The surface that the antibody Fv covered on its target, a bacterial DUF5615 domain-containing protein, ran from a largely nonpolar helical patch across neighbouring strands and loops rich in charged side chains. All structures described here were modelled, and every effect on binding was predicted by assessing those models, not measured.

The target sequence was: MKILLDMNLSPSWVSTLRDGGHQATHWSSVGDASAPDTEIMQWARDHEHVVFTHDLDYGALLYATNASAPSVIQIRGEELRPQFIGDLVMSAIRKASVDLLAGALVTIDPHKMRISTLPLGRKG

The starting design was: VH: EVQLVQSGAEVKKPGSSVKVSCKASGGIFSYYAFSWVRQAPGQGLEWMGVIIPILGKTDYAQKFQGRVTITADESTSTAYMELSSLRSEDTAVYYCARALDFMEPETILYWGQGTLVTVSS VL: NFMLTQPHSVSESPGKTVTISCTRSSGSIGSDYVQWYQQRPGSAPTTVIYRDDERMSGVPDRFSGSIDSSSNSASLTISGLKTEDEADYYCQSSEYSKGIVVFGGGTKLTVL

In silico complex, binder last:
């Protein structure tokens, strides 16, 4: 799976994801560190990447724009380091792989994973 | 810091309506969900409903369906709960509460100070 | 449409450990998160535990939450009891797919 990490996750995730058999790119190697989330999301759409983030703004943008892509994996816990949650994240990606390829927001909590099919249920 | 500041106590007659406000600070208002929970004297906590402003979505407990209206004004960072056709059994402290965020409206984390509504003739 | 059942009251001595149970009547306790709230007399509730076992900022580590799938229940455990822990305690869960939130009936903790 092609995965783009945003600026709020450590570049050390790149090696962890590659060891798990994924293509991983950190945004710091792609564009400006101060790029808005909309630019990062557009790059991910254009290059068929899943966005991996801790940032609530990606979920908010998916809701606000009623978008079908990119898929987003969002960590919703306090621990963000791959040595502590790497196995949890790899398990979540395996379980949600079909959904992530079709368009989904996947949230990873300490004890639960939730999958929301894109576009999200914006009303009005 | 998160704060939820509610409007002051009210005394109402049976059959009237009450509208309680809840001004939120500490974060981007639209990124959260706001629940209303009441507590009658000497009783437990009773969930009334929730608004998720970014989704334009409200859910109400079945007991209050048709009598409660929950709204939000993003420009003033304020949530509102209006309860109509008041009865003496509606005498309670009414709390607003803020969830973790709009993705987990059920995970209620922060509470307002409460608003006493007394319904008497 | 599920209920959360708590004991009406529990008591224990300072320095001891108490466990307050919260049993779900239908559906799995593990399907949705459980929160725990403390309410002192005359005050608003405050959150002590969220997402089953996460402590709210400022809550002492002697407070802990747990889930027991075999009894379909959640538990709040308070070790090293202090007189300041005397309060009402509420569990809360939900049915996420239906947007429903449910509170337990509450437990009065007395520290003797």
């Amino acid at each position: 799976m092609k995965i783009l990490l945003d600026m709020n996750l450590s570049p050390s995730w790149v090696s962890t994801l590659r060891d798990g058999g994924h293509q991983a790119t950190h945004w710091s190697s792609v564009g400006d560190a101060s790029a808005p989330d909309t630019e990062i999301m557009q790059w991910a759409r254009d290059h068929e990447h899943v966005v991996f983030t801790h940032d609530l703004d990606y979920g908010a943008l998916l809701y606000a724009t009623n978008a079908s892509a990119p898929s987003v994996i969002q960590i919703r816990g306090e621990e963000l380091r791959p040595q502590f949650i790497g196995d949890l994240v790899m398990s979540a990606i395996r379980k949600a792989s079909v959904d992530l390829l079709a368009g989904a927001l996947v949230t990873i909590d300490p004890h639960k994973m939730r999958i929301s099919t894109l576009p999200l249920g914006r009303k009005g | 810091e998160v704060q939820l500041v509610q409007s002051g106590a009210e005394v109402k007659k049976p059959g009237s309506s009450v509208k309680v406000s809840c001004k939120a600070s500490g974060g981007i208002f639209s990124y959260y969900a706001f629940s209303w929970v009441r507590q009658a004297p000497g009783q437990g906590l009773e969930w009334m409903g929730v608004i998720i402003p970014i989704l334009g979505k409200t859910d109400y407990a079945q007991k209050f369906q048709g009598r409660v209206t929950i709204t939000a004004d993003e420009s003033t960072s304020t949530a509102y709960m209006e309860l109509s056709s008041l009865r003496s059994e509606d005498t309670a402290v009414y709390y607003c509460a803020r969830a973790l965020d709009f993705m987990e409206p059920e995970t209620i984390l922060y509470w307002g100070q409460g608003t006493l509504v007394t319904v008497s003739s | 449409n599920f209920m959360l059942t708590q004991p009406h009251s529990v008591s224990e001595s300072p320095g001891k450990t108490v466990t307050i149970s919260c049993t779900r009547s239908s559906g799995s306790i593990g399907s949705d998160y459980v929160q725990w709230y403390q309410q002192r007399p005359g005050s608003a509730p405050t959150t002590v535990i969220y997402r089953d076992d996460e402590r709210m900022s400022g809550v002492p580590d002697r407070f802990s939450g747990s889930i027991d799938s075999s009894s379909n229940s959640a538990s709040l455990t308070i070790s090293g009891l202090k007189t300041e822990d005397e309060a009402d305690y509420y569990c809360q869960s939900s049915e996420y797919s239906k947007g429903i939130v449910v509170f337990g009936g509450g437990t009065k903790l007395t520290v003797l």

Residues were numbered sequentially along each chain, not by an antibody scheme. In the starting model, the heavy chain covered target Leu56, Ala60 and Tyr63 and presented acidic side chains to target Arg76 and Arg114. The light chain lay mainly over target Asp109, His111 and Lys112. Each trial made one edit to the working design, meaning the best variant up to that point.

Light-chain Ser31→Asn, the first trial, left predicted affinity essentially unchanged. Serine at this CDR-L1 position only grazed target Lys112, and asparagine did no more, so serine was retained.

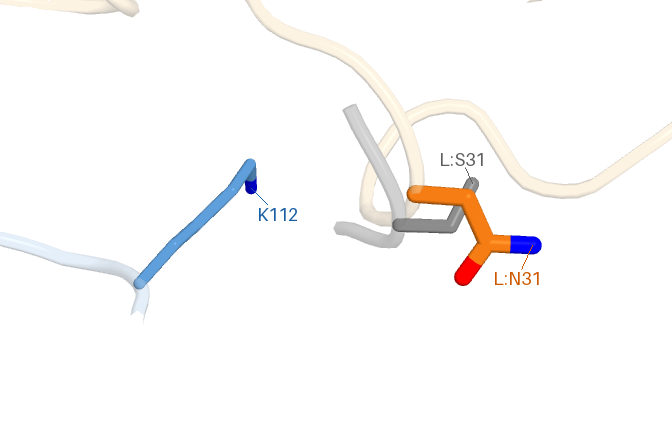
Light-chain Ser31→Asn beside target Lys112, with the old side chain in gray, the new one in orange and the target in blue. Only one of the repeated predictions is pictured each time, with dashes for its possible hydrogen bonds; only those that persist from model to model count as bonds in the text.

The adjacent edit, light-chain Asp32→Tyr, came out behind in the prediction and was dropped. The aspartate had lain at the edge of contact with target Lys112 and Arg114, while the tyrosine variant could not be placed reliably. A negative charge near these basic residues may have been useful even without close contact.

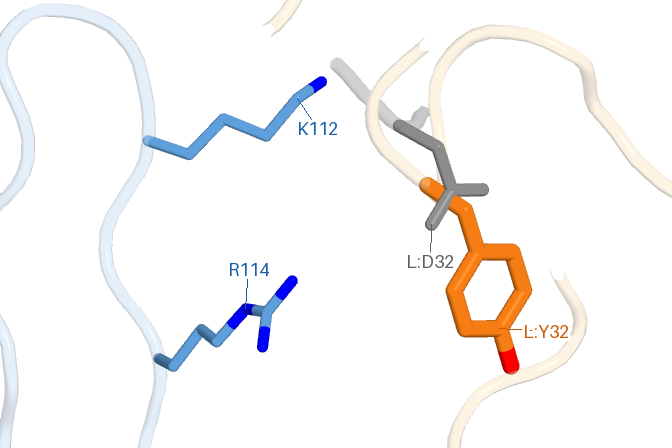
Light-chain Asp32→Tyr with target Lys112 and Arg114.

With heavy-chain Tyr31→Gln, in CDR-H1, predicted affinity decreased. Tyrosine had rested against Leu56, Asp57 and Ala60 of the target's helical patch and hydrogen-bonded to Asp57. The variant gave no dependable structure, but glutamine, although able to form hydrogen bonds, probably could not replace the broad packing face of the ring. Tyrosine stayed.

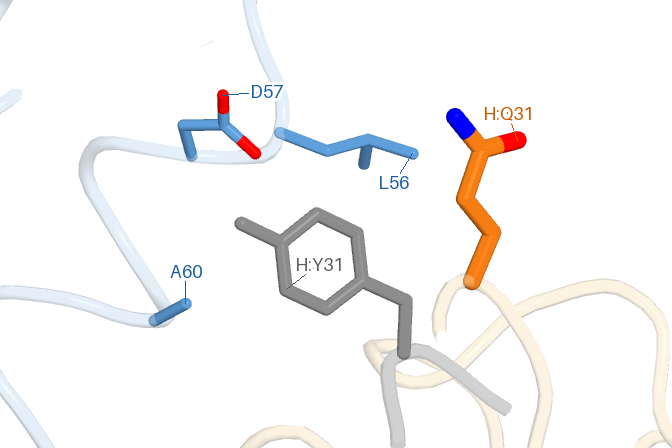
Heavy-chain Tyr31→Gln with target Leu56, Asp57 and Ala60.

Heavy-chain Glu104→Gln, in CDR-H3, also decreased predicted affinity and was set aside. The glutamate had packed against target Arg76 and formed a salt bridge with it, while lying close to the like charge of target Asp109. The variant's binding geometry was uncertain. Because glutamine preserves the shape but removes the charge, the result suggested that attraction to the arginine outweighed any repulsion from the aspartate.

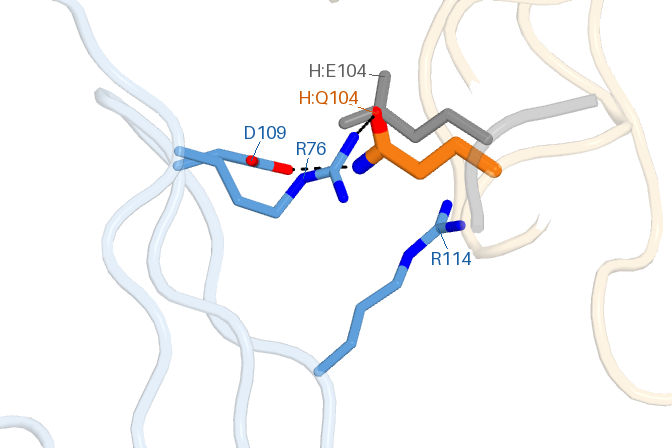
Heavy-chain Glu104→Gln with target Arg76, Asp109 and Arg114.

In the next trial, heavy-chain Met103→Leu came out ahead in the prediction and entered the working design. Methionine had reached from CDR-H3 to target Leu56, Gly59, Gln74, Arg76 and Leu105, whereas leucine kept only Leu56 and Arg76. The contacts alone therefore did not explain the gain. Leucine is similarly hydrophobic but has fewer rotatable bonds, and may have lost less freedom on settling into the site.

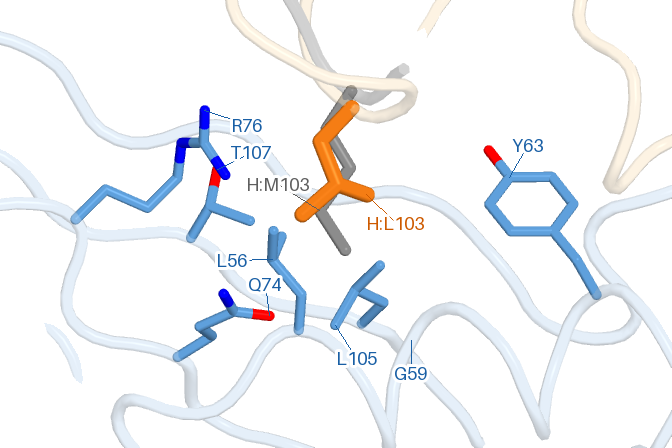
Heavy-chain Met103→Leu among target Leu56, Gly59, Gln74, Arg76 and Leu105.

Light-chain Tyr96→Phe made no appreciable difference to predicted affinity, and tyrosine was kept. Either ring at this CDR-L3 position lay against target Arg114, which implied that the hydroxyl group contributed little.

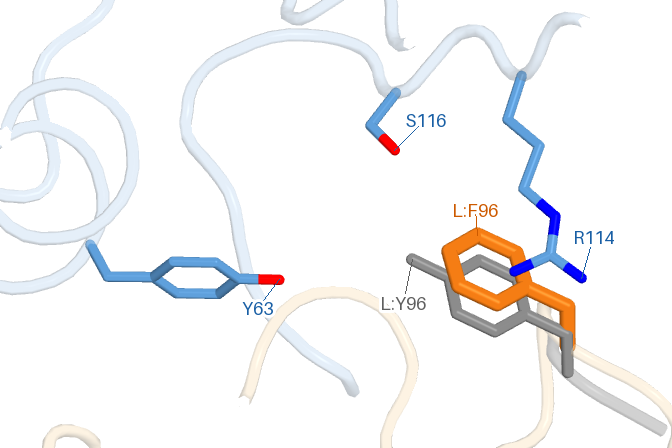
Light-chain Tyr96→Phe with target Tyr63, Arg114 and Ser116.

After heavy-chain Leu103→Asp, predicted affinity decreased sharply. The Fv adopted a different pose, in which aspartate had left the leucine's partners, target Leu56 and Arg76. It instead touched target Tyr63 and Leu120, formed a salt bridge with Arg114 and hydrogen-bonded to Ser116. These interactions apparently did not compensate for losing the hydrophobic contact and the original arrangement, and leucine remained.

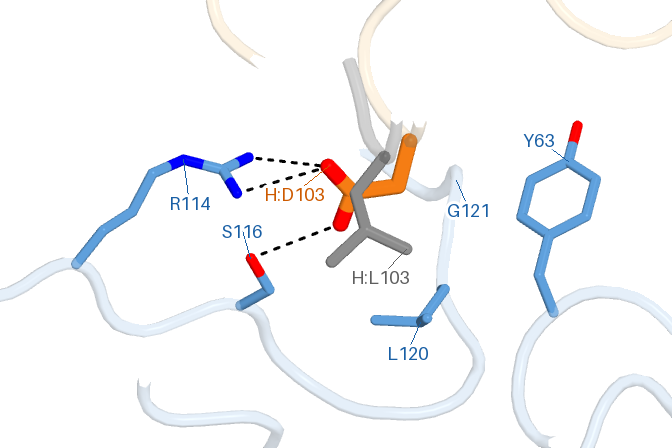
Heavy-chain Leu103→Asp with target Tyr63, Arg114, Ser116 and Leu120, the old binder overlaid on the new pose.

Light-chain Ser31→Ala came out level with the working design in the prediction and was not adopted. Alanine, like serine, had only marginal contact with target Lys112, and elsewhere heavy-chain Tyr31 ceased to pack against target Asp57. Together with the asparagine result, this suggested that little depended on the serine side chain.

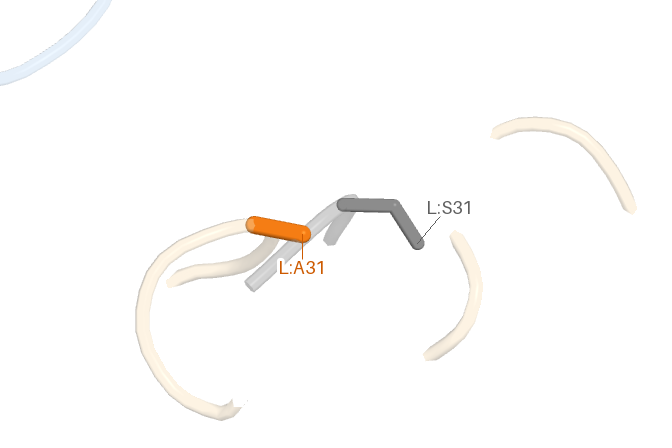
Light-chain Ser31→Ala, with no target residue near enough to be drawn.

Heavy-chain Glu104→Asn came out far behind in the prediction, so glutamate was retained. No trustworthy model of the complex emerged. Asparagine lacks the charge that had paired with target Arg76, as glutamine does, and its shorter side chain may also have forfeited the packing against that arginine.

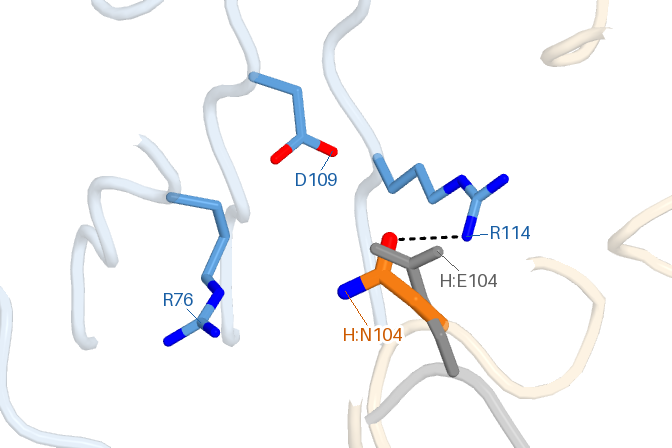
Heavy-chain Glu104→Asn with target Arg76, Asp109 and Arg114.

Elsewhere in CDR-H3, heavy-chain Asp101→Glu caused a large decrease in predicted affinity and was rejected. The aspartate had sat against target Leu56 while forming a salt bridge with target Arg76, and the glutamate variant could not be positioned with confidence. Since the charge was conserved, the likely difficulty was the extra methylene group, which may have displaced the carboxylate or crowded the loop.

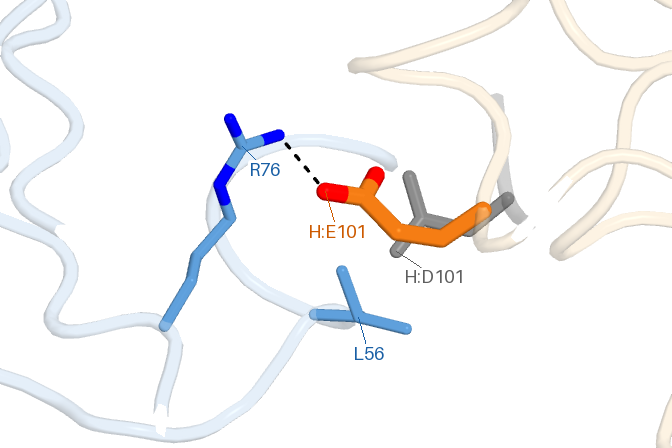
Heavy-chain Asp101→Glu with target Leu56 and Arg76.

With light-chain Asp52→Gln, in CDR-L2, predicted affinity increased, and the edit was carried forward alongside heavy-chain Leu103. Aspartate had made no consistent contact with the target, and glutamine merely brushed target His111. The clearer changes occurred at target Arg114, which gained a salt bridge with light-chain Asp32 and packing from light-chain Tyr33. The benefit thus seemed indirect, perhaps because removing a charge let the neighbouring CDR-L1 loop settle differently.

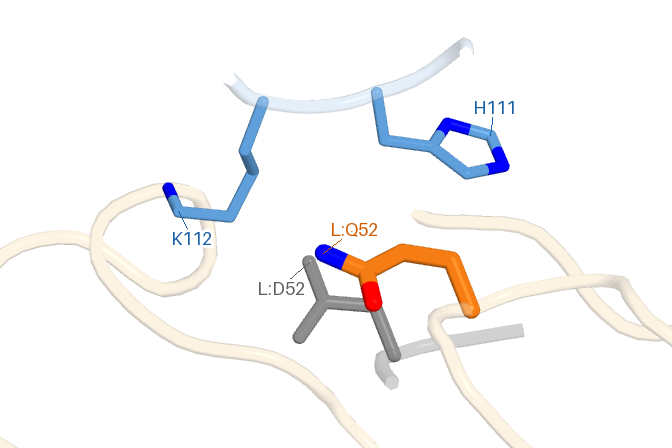
Light-chain Asp52→Gln with target His111 and Lys112.

Heavy-chain Leu103→Phe fell far behind the working design in the prediction and was discarded. Phenylalanine kept the contacts with target Leu56 and Arg76 and added Gly59 and Leu105, while light-chain Gln52 came to rest against target His111. Nothing in these contacts accounted for the loss, although the rigid ring may have been too bulky for the site. As with methionine, touching more of the target did not mean a better predicted fit.

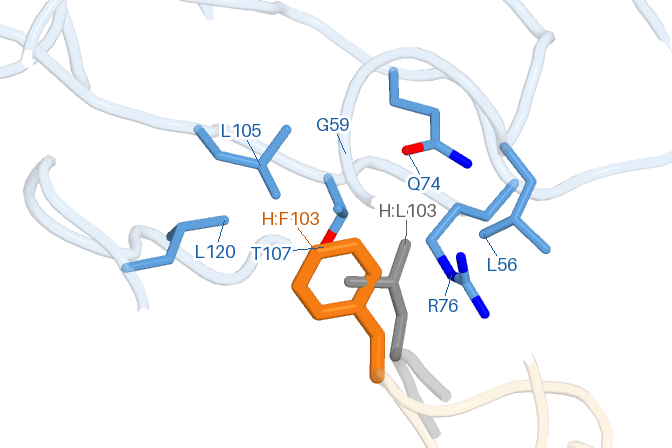
Heavy-chain Leu103→Phe among target Leu56, Gly59, Arg76 and Leu105.

Heavy-chain Asp101→Tyr greatly decreased predicted affinity, and aspartate again stayed. The variant's pose was unresolved, but tyrosine could not supply the salt bridge to target Arg76 and would have needed much more room beside target Leu56. Both replacements at this position pointed to a need for a short side chain, probably an acidic one.

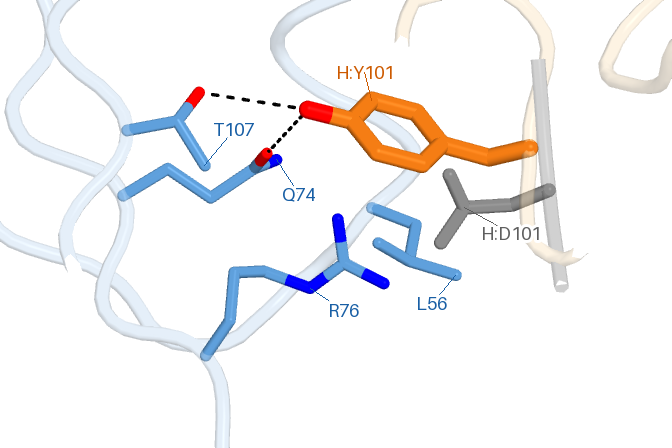
Heavy-chain Asp101→Tyr with target Leu56, Gln74, Arg76 and Thr107.

For heavy-chain Glu104→Asp, predicted affinity held about steady. Aspartate gave up the contacts with target Arg76 and formed a salt bridge with target Arg114 instead. Heavy-chain Leu103 gained packing against target Gln74, and light-chain Gln52 against target His111, while light-chain Arg51 lost its backbone hydrogen bond to that histidine. Set beside the two amide variants, this suggested that negative charge mattered more here than length, since either arginine could serve as partner. The working design kept glutamate.

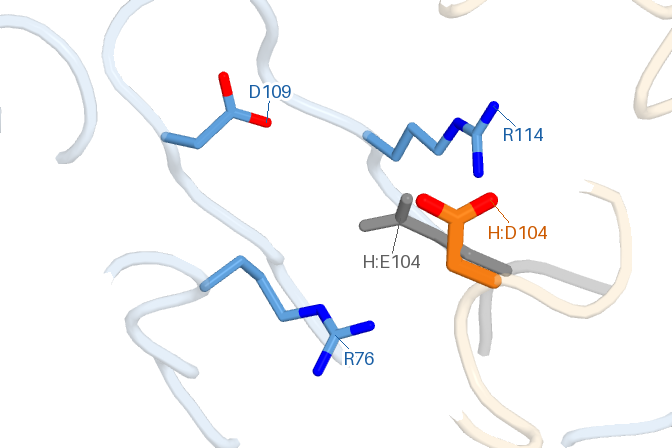
Heavy-chain Glu104→Asp with target Arg76, Asp109 and Arg114.

Light-chain Asp53→Leu, in CDR-L2, came out behind in the prediction and was not kept. A hydrogen bond to target His111 gave way to simple packing, and the backbone hydrogen bond between light-chain Arg51 and the same histidine also disappeared. This part of the target appeared to prefer a polar partner.

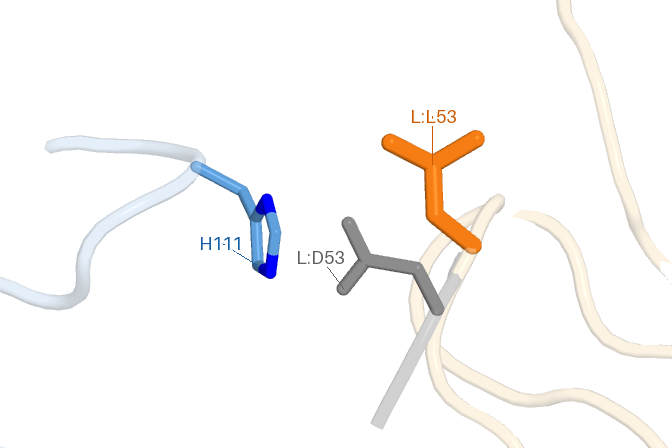
Light-chain Asp53→Leu beside target His111.

Heavy-chain Leu103→Glu produced a steep decrease in predicted affinity. In place of leucine's packing against target Leu56 and Arg76, glutamate formed a salt bridge with Arg76, hydrogen bonds to target Thr107 and Ser116, and both packing and a backbone hydrogen bond with target Arg114. The pose shifted, bringing heavy-chain Ile28 onto target Ala60, Tyr63 and Ala64. Meanwhile, heavy-chain Tyr31 lost its packing against target Leu56 and its hydrogen bond to Asp57, and heavy-chain Ile54 left target Ala60. As with aspartate, satisfying a charge here seemed to disturb the wider interface, and leucine was retained.

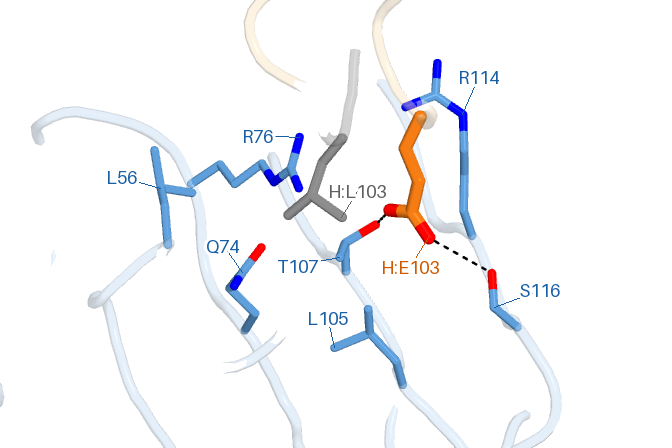
Heavy-chain Leu103→Glu with target Leu56, Arg76, Thr107, Arg114 and Ser116.

Heavy-chain Leu55→Ala, in CDR-H2, came out ahead in the prediction and joined the working design. Alanine still touched target Tyr63, as leucine had, and heavy-chain Ile54 now reached that ring too. Heavy-chain Phe102 also recovered a contact with target Leu56 that had been present in the starting model. The smaller side chain may have allowed its neighbours to sit closer to the helical patch.

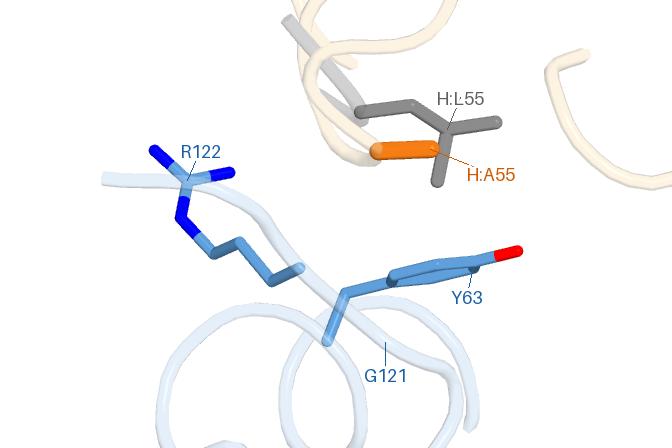
Heavy-chain Leu55→Ala with target Tyr63, Gly121 and Arg122.

The best design of the series combined heavy-chain Met103→Leu and Leu55→Ala with light-chain Asp52→Gln. It came out far ahead of the starting design in the prediction, and its interface was modelled with confidence.

Its sequence was: VH: EVQLVQSGAEVKKPGSSVKVSCKASGGIFSYYAFSWVRQAPGQGLEWMGVIIPIAGKTDYAQKFQGRVTITADESTSTAYMELSSLRSEDTAVYYCARALDFLEPETILYWGQGTLVTVSS VL: NFMLTQPHSVSESPGKTVTISCTRSSGSIGSDYVQWYQQRPGSAPTTVIYRQDERMSGVPDRFSGSIDSSSNSASLTISGLKTEDEADYYCQSSEYSKGIVVFGGGTKLTVL

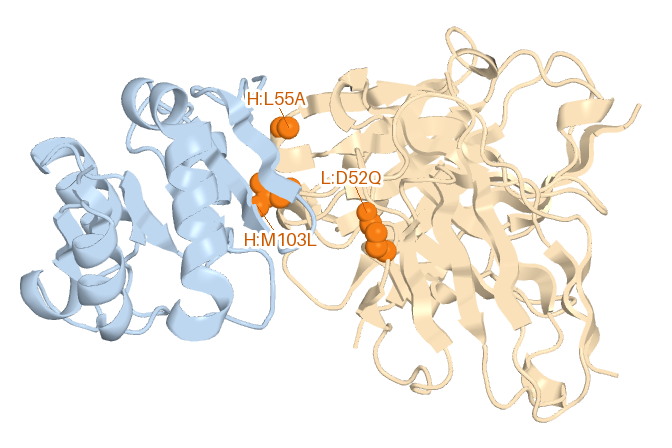
The whole final complex, with the target in pale blue, the binder in pale orange and the side chains that differ from the start as orange spheres.

Overall, the predictions favored a binder whose CDR-H3 joined hydrophobic packing beside target Leu56 to negative charge facing target Arg76 and Arg114. In the heavy chain, this meant aspartate at position 101, leucine at 103 and either acidic residue at 104. Over the target's helical patch, they favored tyrosine at heavy-chain position 31 and the small alanine at 55. Heavy-chain Ile54 and Phe102 also covered that patch, and heavy-chain Glu106 paired with target Arg114, although these residues were not varied.

In the light chain, the predictions favored aspartate at position 32 near target Arg114, neutral glutamine at 52, and a hydrogen-bonding aspartate at 53 facing target His111. Light-chain positions 31 and 96 tolerated the modest changes tried. The edits to avoid, as modelled, were above all an acid or a bulky ring at heavy-chain position 103, a larger side chain at 101 and loss of charge at 104. Extra contacts at an edited residue were a poor guide to predicted affinity, which appeared to depend more on how well that residue suited the rest of the interface.